Antibody mutations at the surface of a DUF86 domain-containing protein

The target is a small DUF86 domain-containing protein, and the binder is an antibody Fv with two chains, VH and VL. The site consists of helices and adjoining loops in the target's C-terminal half, where hydrophobic side chains lie among charged and polar ones. All structures and binding effects described here come from structure prediction, with no laboratory measurement behind them.

Target sequence: MYDKNKENILDIKEAIEKIFSFTNNISNHEEFHQNQIVFDAVMMNFVVIGEAVSRLTDDFISKNNHIDWIKIKGLRNIIAHDYVGIDVEEIWQIVKNTIPEFNNQINEMLKHF

Starting design: VH: QVQLQESGPGLVKPSETLSLTCTVSGFSSSIHYDHWVRQAPGKGLEWLGVIYEDEETKYNTPFTSRLTISVDTSKNQFSLKLSSVTAADTAVYYCARGKLSGIQHWGQGTLVTVSS VL: EIVLTQSPDFQSVTPKEKVTITCRASQSVYTSLHWYQQKPDQSPKLLIKHATTLNSGIPSRFSGSGSGTDFTLTINSLEAEDAATYYCQQDSNLGYTFGQGTKLEIK

Predicted complex (target, then binder):
């Protein structure tokens, strides 16, 4: 039986794992930006994560209100800025700090399905 | 460079509404989140709330019934309204702009005194 | 609500000494812990983001460490201009919180 909320959470988990895989051998924001394929792949997975969050039900969001879902959903909006305006160091901090933190929250959540 | 400036009355009577505006100037091309933070005299910093790009708001729990944060994009401003104020609401009020990590830019702060 | 408890509340220090300030969270904030400096009559200034990352323009004598619940701000050779109040802040959960502050004064 498919739980639509669980399906979206698993999609988020997969996107997070892709981001980790793509960035495994990258040490800093300069290397990150110079590798255009990795940079674009990470940005696309931010969109995947944000879209999956937008499909979560209000009841599910309410029951998990310790998570800043609006902040996470906002990841999809990063791609709306052109490359001239992109703060690459901030994107790298999202990869190194925000995504691992969210991964921990996702893993805790998955224990309760 | 982004600059923030608070404006509004420095004196508010008890039970009335404290109303402040933050005017933002300078160029910013990154995603940002706008905050109100206050500091009672001689006390620490207290986060009040945030408004996101989609105009959704989140408020610190003690303030959820009294606090409204809003934005006027045509004027590059965001606002604070705190209803039913008491002397406990006397503080320096800061508007601030952050990114996903930390609060990068702060206004000068404005003292608001709640007194009869 | 996540409570952040700083130690010490106050410290009187001699220039050139190493200063350590701690911040303990009531539950894990992972690395979503930031440090600010506030000098008298001034706005807060971001020093360290994500527990360890030095903010642009901040002198290298400042450093941060820790994750989870226990965090440390270190000033490795105190200068007179570092006399200020220091705050930790978390944004891991909704209801962002600040520590109560640590005031550093020069002897």
């Amino acid at each position: 039986m498919y739980d639509k909320n669980k399906e979206n959470i698993l999609d988020i988990k997969e996107a997070i794992e892709k981001i980790f895989s793509f960035t495994n051998n990258i040490s800093n924001h300069e290397e990150f930006h110079q590798n255009q394929i990795v940079f674009d792949a990470v940005m696309m997975n931010f969109v995947v994560i944000g879209e999956a969050v937008s499909r979560l039900t209000d009841d599910f969001i309410s029951k998990n209100n310790h998570i800043d879902w609006i902040k996470i959903k906002g990841l999809r909006n990063i791609i709306a800025h052109d490359y001239v305006g992109i703060d690459v160091e901030e994107i790298w901090q999202i990869v190194k700090n925000t995504i691992p933190e969210f991964n921990n929250q996702i893993n805790e959540m998955l224990k309760h399905f | 460079q982004v600059q923030l400036q608070e404006s509004g009355p420095g004196l508010v009577k008890p039970s009335e509404t404290l109303s402040l505006t933050c005017t933002v100037s300078g160029f910013s091309s990154s995603i940002h989140y706008d905050h109100w933070v206050r500091q009672a005299p001689g006390k620490g910093l207290e986060w009040l709330g945030v408004i996101y790009e989609d105009e959704e708001t989140k408020y610190n729990t003690p303030f959820t019934s009294r606090l409204t944060i809003s934005v006027d994009t045509s004027k590059n401003q965001f606002s604070l309204k705190l209803s039913s104020v008491t002397a406990a609401d006397t503080a320096v009020y800061y508007c601030a702009r952050g990114k996903l990590s930390g609060i990068q830019h702060w206004g000068q702060g404005t003292l608001v005194t709640v007194s009869s | 609500e996540i409570v952040l408890t700083q130690s010490p509340d106050f410290q009187s220090v001699t220039p050139k000494e190493k200063v350590t300030i701690t911040c303990r969270a009531s539950q894990s904030v992972y690395t979503s812990l930031h440090w600010y400096q506030q000098k008298p009559d001034q706005s807060p200034k971001l020093l360290i983001k994500h527990a360890t990352t030095l903010n642009s323009g901040i002198p290298s004598r400042f450093s941060g460490s820790g994750s989870g619940t226990d965090f440390t701000l270190t000033i490795n050779s105190l200068e007179a201009e570092d006399a200020a109040t220091y705050y930790c802040q978390q944004d891991s959960n909704l209801g962002y919180t600040f520590g109560q502050g640590t005031k550093l004064e020069i002897k």

Numbering is sequential along each chain, and antibody residues carry a VH or VL label. In the starting model, CDR-H3 sets VH Leu100 against target Lys71 and Ile94, while VH Lys99 forms a salt bridge with target Asp87. CDR-H2 covers target Asp68 and Ile70, CDR-H1 lies by target His81, and CDR-L1 meets target Asn97, Glu101 and Asn104. Each variant is made from and compared with the current lead, which at first is this starting design.

VH E56I, in CDR-H2, is predicted to be very harmful. The glutamate rests against target Ile70, so a hydrophobic replacement might seem a natural match, yet with isoleucine the antibody cannot be placed reliably on the target. Glutamate may suit this spot because its methylene groups can touch a nonpolar neighbour while its charged tip stays in water.

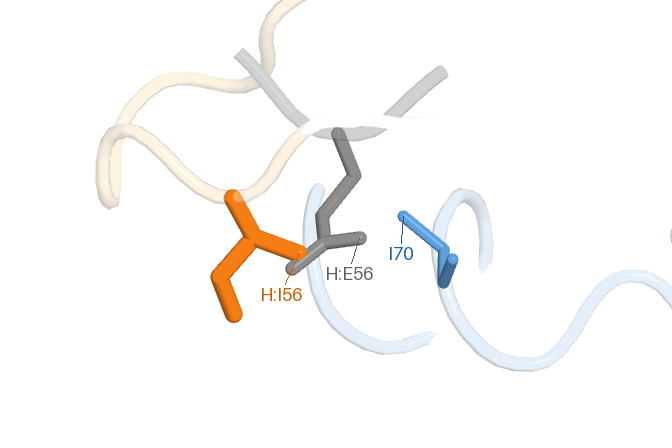
VH E56I beside target Ile70, with the old side chain in gray, the new one in orange and the target in blue. Throughout, dashed lines are the polar contacts of just the one model drawn; the discussion ignores those that don't recur across predictions.

With VL V29Y, in CDR-L1, computed binding goes down. The valine only grazes target Glu101, and the tyrosine variant has no dependable binding geometry. So slight a contact does not explain the loss, though a large ring could disturb a loop whose next residues engage the target.

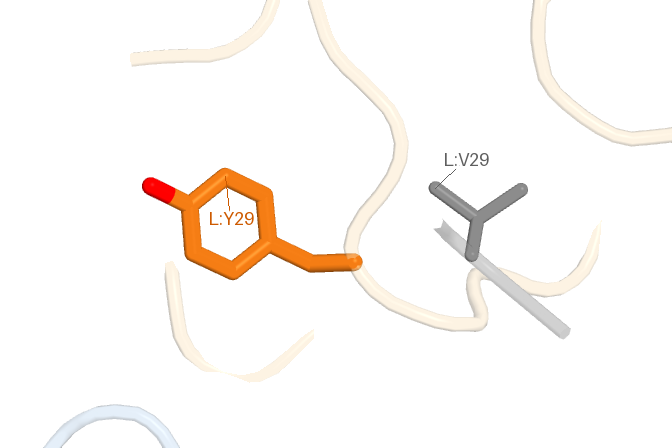
The VL V29Y mutation, with no target residue near enough to be drawn.

VL L94N, in CDR-L3, ranks worse. Leucine lightly brushes target Asn65 and His66, whereas asparagine makes a hydrogen bond to the backbone of target Asn65. Elsewhere, however, hydrogen bonds disappear between VH Tyr52 and target Asp68, VL Thr31 and target Asn97, and VL Ser92 and target Glu101. The local gain appears to cost a better fit across the wider interface.

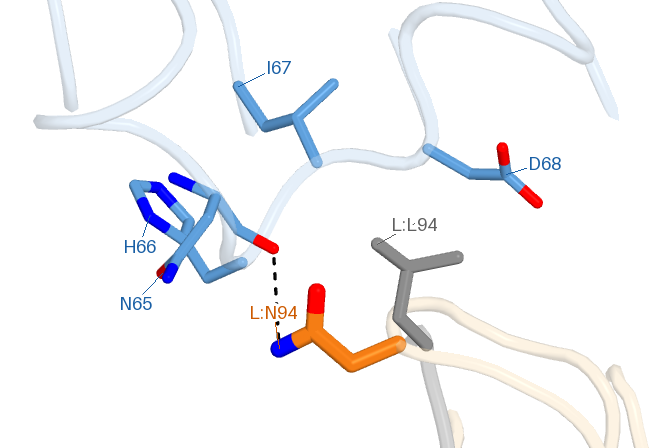
VL L94N with target Asn65, His66, Ile67 and Asp68.

The CDR-L1 variant VL S32Y is predicted to bind far worse. Serine donates a hydrogen bond to target Glu101, and with tyrosine the modelled complex becomes uncertain. Both side chains carry a hydroxyl, but tyrosine holds it much farther from the backbone, probably too far for a position so close to the target helix.

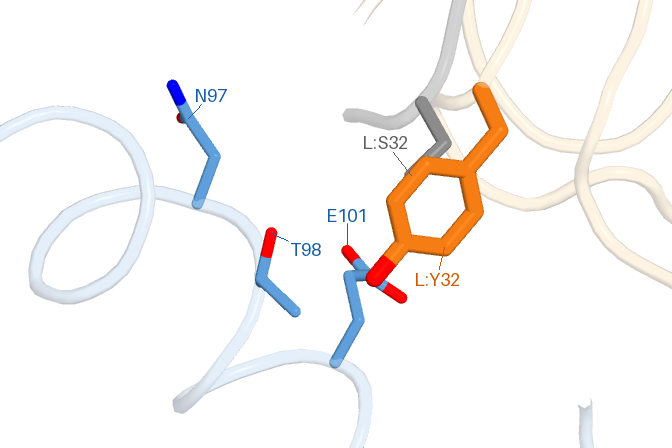
VL S32Y with target Asn97, Thr98 and Glu101.

VL S92R, in CDR-L3, lowers computed binding. This serine also hydrogen-bonds to target Glu101. Arginine could in principle form a salt bridge there, but the prediction yields no trustworthy arrangement of the complex. A likely reading is that complementary charge cannot compensate for a side chain too long for the space.

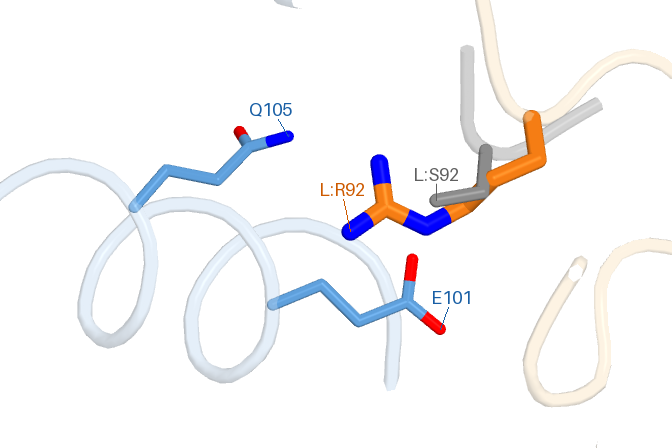
VL S92R with target Glu101 and Gln105.

Back in CDR-L1, VL Y30A is predicted to be harmful. The tyrosine lies across target Glu101 and Asn104, and once it is cut back to alanine the antibody's placement is in doubt. An aromatic ring can offer a broad contact surface even to polar residues, which a methyl group presumably cannot replace.

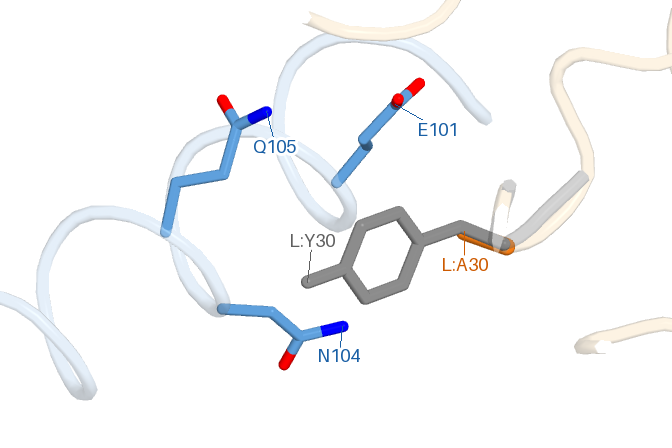
VL Y30A, laid onto the earlier design's pose, with target Glu101, Asn104 and Gln105.

The variant carrying VH S30H, in CDR-H1, ranks worse. Serine makes only marginal contact with target His81 and Asp87, and the histidine variant gives no model firm enough to interpret. The larger ring may crowd the target loop, but the contacts leave the cause open.

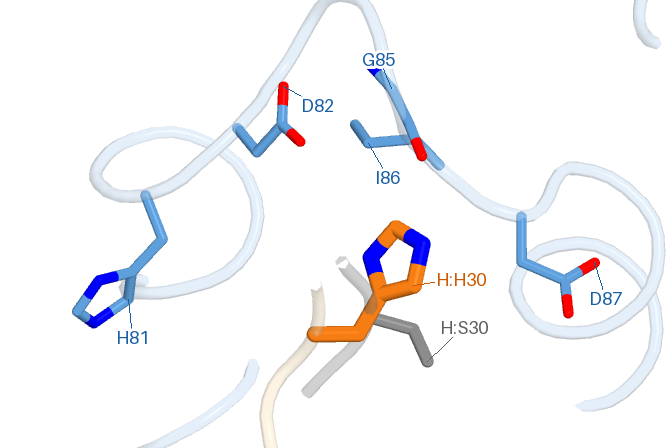
VH S30H with target His81, Asp82, Gly85, Ile86 and Asp87.

With VH K58N, in CDR-H2, computed binding goes up sharply. Lysine merely skims target Ile70, while asparagine forms a hydrogen bond with target Asp68. A short amide seems to fit here better than a long, flexible cation, despite the nearby negative charge. This variant becomes the current lead, and VH Asn58 is carried forward.

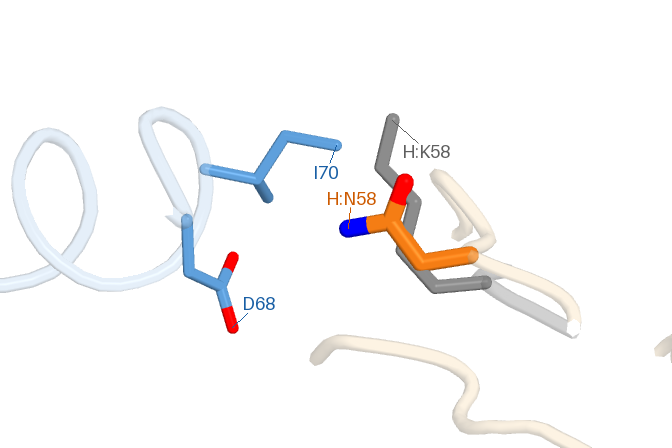
VH K58N with target Asp68 and Ile70.

On that lead, VL Y30S is predicted to bind far worse. The ring's contact with target Glu101 and Asn104 gives way to a faint touch on target Asn97. VH Ser101 gains a hydrogen bond to target Glu90, but VH Leu100 loses its packing against target Lys71, and VL Ser92 its bond to target Glu101. Since alanine and serine both fall short, the ring itself probably matters.

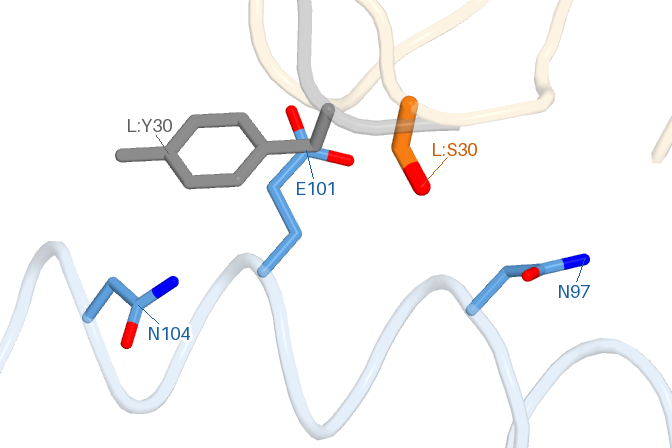
VL Y30S with target Asn97, Glu101 and Asn104.

VH E53N, in CDR-H2, brings a large drop in computed binding. In the current lead the glutamate hydrogen-bonds to target His81, and with asparagine the prediction no longer settles on a convincing complex. Asparagine can also form hydrogen bonds, so the missing property may be glutamate's reach, its charge or both.

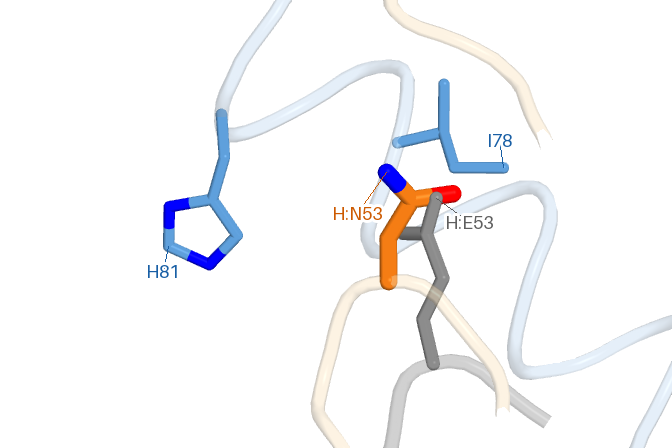
VH E53N with target Ile78 and His81.

In CDR-H1, VH I31E is predicted to be helpful. Isoleucine sits against target Asn77, Ile78 and His81, whereas glutamate has only glancing contact with target Gly74, Asn77 and His81. Across the interface, VL Tyr96 gains a hydrogen bond to target Lys71. Reduced local contact does not by itself explain an improvement, but releasing this loop may let the rest of the Fv seat better. The current lead is now VH I31E/K58N.

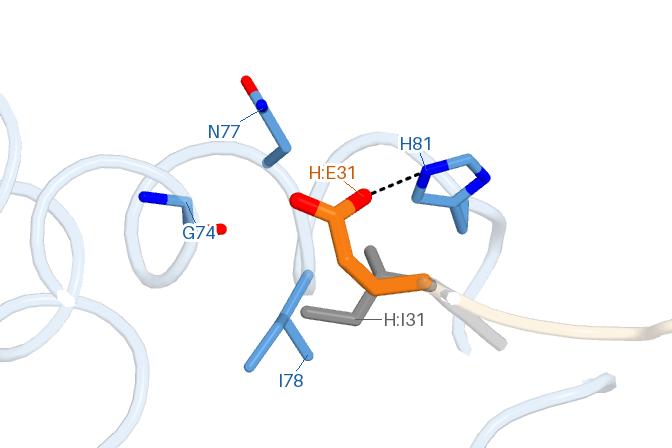
VH I31E with target Gly74, Asn77, Ile78 and His81.

At the same position, VH E31P ranks far worse. Unlike the loosely held glutamate, proline presses against target Ile78 and Glu90, and the antibody shifts. New hydrogen bonds link VH Asn58 to target Asp68, the VH Ser101 backbone to target Glu90, and the VL Asp91 backbone to target Lys71. In exchange, target Lys71 loses its contact with VH Tyr33 and its bond to the VH Leu100 backbone, and VH Tyr52 stops leaning on target Asp68. Proline's rigid backbone may force this poorer fit.

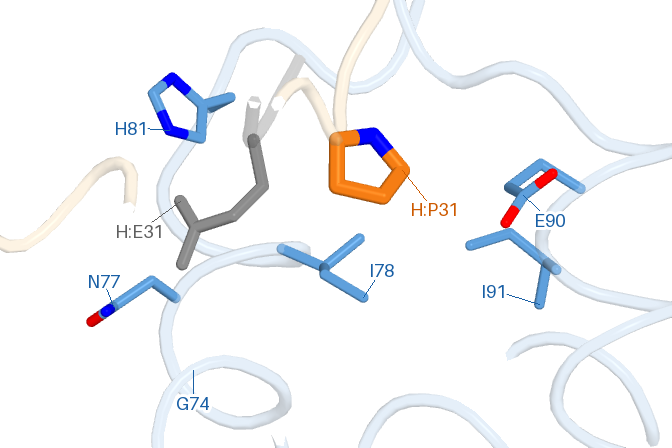
VH E31P with target residues including Asn77, Ile78, His81 and Glu90.

Computed binding falls steeply with VH Y52E, in CDR-H2. Tyrosine hydrogen-bonds to target Asp68 and lies against both it and target Ile70. Glutamate keeps the latter contact but bonds to target Asn77 instead, and the Fv moves. The backbones of VH Glu31 and VL Asp91 gain hydrogen bonds, while packing is lost between VH Tyr33 and target Lys71, VH Lys99 and target Glu90, and VH Leu100 and target Thr98. Repulsion from target Asp68 plausibly adds to the cost of removing the ring.

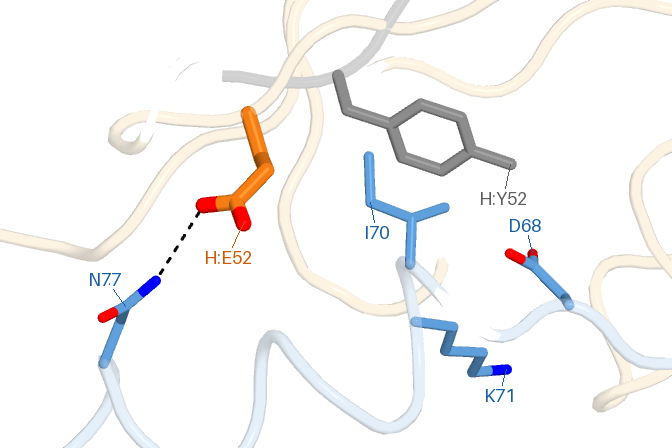
VH Y52E with target Asp68, Ile70, Lys71 and Asn77.

The CDR-H3 variant VH L100F is predicted to bind better. Phenylalanine preserves leucine's backbone hydrogen bonds to target Lys71 and Glu90 and its packing against target Lys71, Ile94 and Thr98, then extends that packing to target Leu75 and Glu90. The ring appears to fill this partly hydrophobic hollow more completely, outweighing a lost hydrogen bond between VL Thr53 and target Gln93. The mutation joins the current lead.

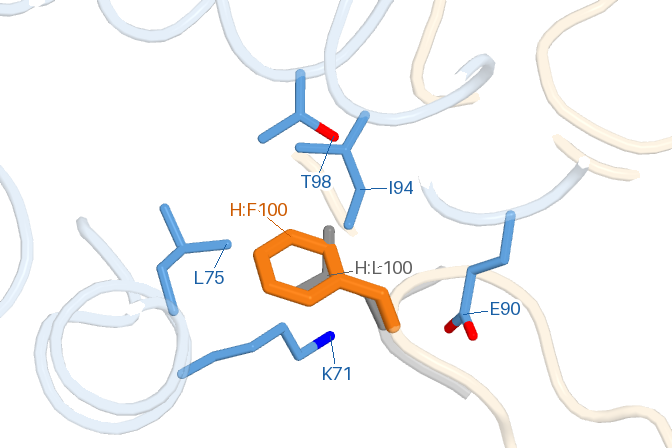
VH L100F with target Lys71, Leu75, Glu90, Ile94 and Thr98.

VH S29N, in CDR-H1, is predicted to be harmless, ranking about level with the current lead. Serine has no persistent target contact in that lead, and asparagine reaches target Gly85. This small added contact seems to contribute little, and the serine is kept.

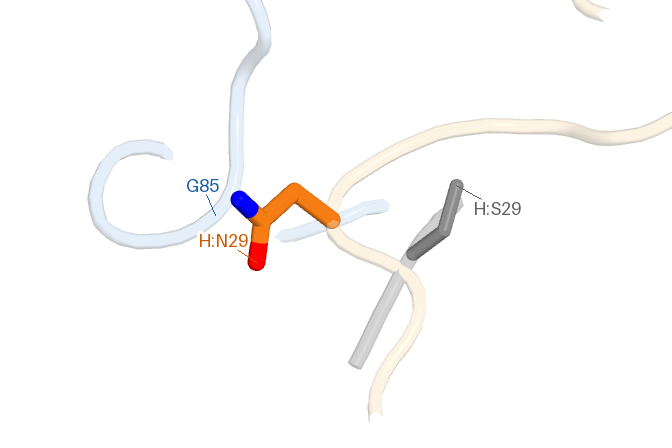
VH S29N with target Gly85.

With VH F100I, computed binding goes down. The backbone hydrogen bonds survive, as does packing against target Lys71 and Ile94, but the side chain no longer rests on target Leu75, Glu90 or Thr98. Phenylalanine thus outranks both leucine and isoleucine, suggesting that size and shape matter here beyond hydrophobicity alone.

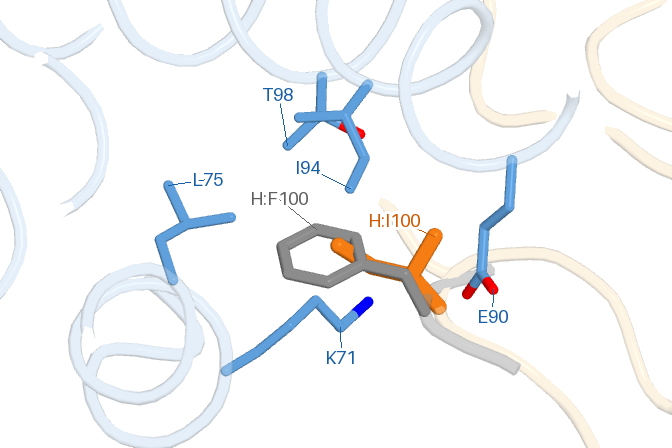
VH F100I with target Lys71, Leu75, Glu90, Ile94 and Thr98.

VH E31I, which restores the starting residue, ranks far worse. Glutamate has no lasting target contact in the current lead. Isoleucine meets target Ile78 and makes a backbone hydrogen bond to target Asp82, while VL Asn93 loses contact with target His66. Isoleucine and proline both engage target Ile78 and both rank below glutamate, so a nonpolar contact here may draw the antibody away from a better overall position.

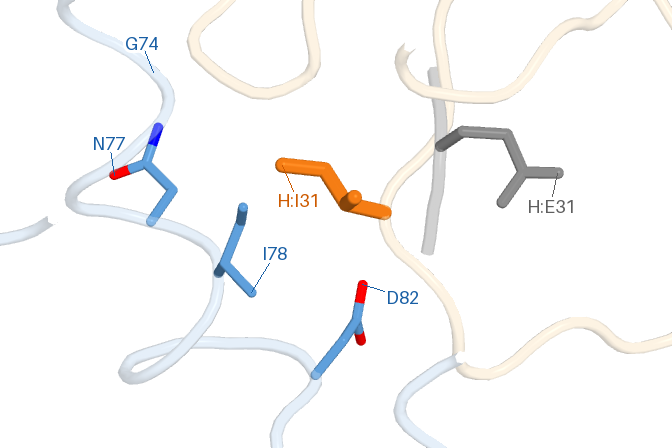
VH E31I with target Gly74, Asn77, Ile78 and Asp82.

The best design of the series is VH I31E/K58N/L100F with VL unchanged. It ranks far better than the starting design, and its interface is predicted with confidence.

Final design: VH: QVQLQESGPGLVKPSETLSLTCTVSGFSSSEHYDHWVRQAPGKGLEWLGVIYEDEETNYNTPFTSRLTISVDTSKNQFSLKLSSVTAADTAVYYCARGKFSGIQHWGQGTLVTVSS VL: EIVLTQSPDFQSVTPKEKVTITCRASQSVYTSLHWYQQKPDQSPKLLIKHATTLNSGIPSRFSGSGSGTDFTLTINSLEAEDAATYYCQQDSNLGYTFGQGTKLEIK

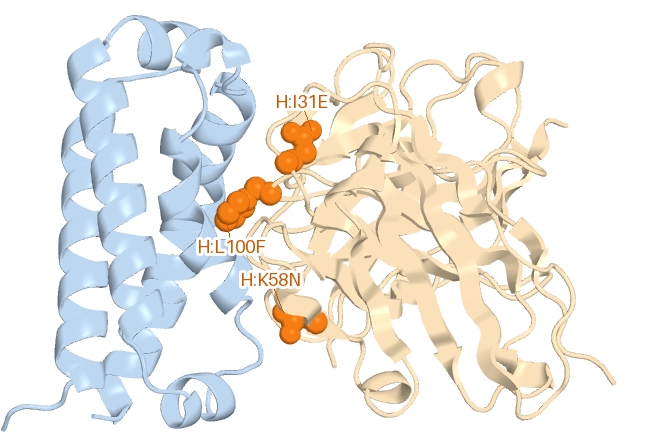
The whole final complex, with the target in pale blue, the binder in pale orange and side chains that differ from the start as orange spheres.

For this target, the predictions favor aromatic side chains supported by well-placed polar contacts. VH Phe100 sits among target Lys71, Leu75, Glu90, Ile94 and Thr98, beside the salt bridge from VH Lys99 to target Asp87. VH Tyr52 covers target Asp68, Ile70 and Lys71, and VL Tyr30 covers target Glu101 and Asn104. VH Tyr33 and VL Tyr96 also meet target Lys71, although no variant tests them.

Around these rings, the predictions prefer small serines at VL 32 and VL 92 for hydrogen bonding to target Glu101, and leucine at VL 94 against target Ile67 and Asp68. They favor glutamate at VH 53 and at VH 56, the latter forming a salt bridge with target Lys73 in the final model. Asparagine is preferred at VH 58 and glutamate at VH 31, though neither is a steady contact in that model, so their benefit may be partly indirect.

The changes to avoid, by these predictions, are trimming the aromatic rings, adding bulk at VL 29, VL 32, VL 92 or VH 30, placing an acid at VH 52, and putting isoleucine or proline at VH 31. A new contact at the mutated residue often accompanies a worse ranking, so each mutation is best judged by what happens across the whole interface.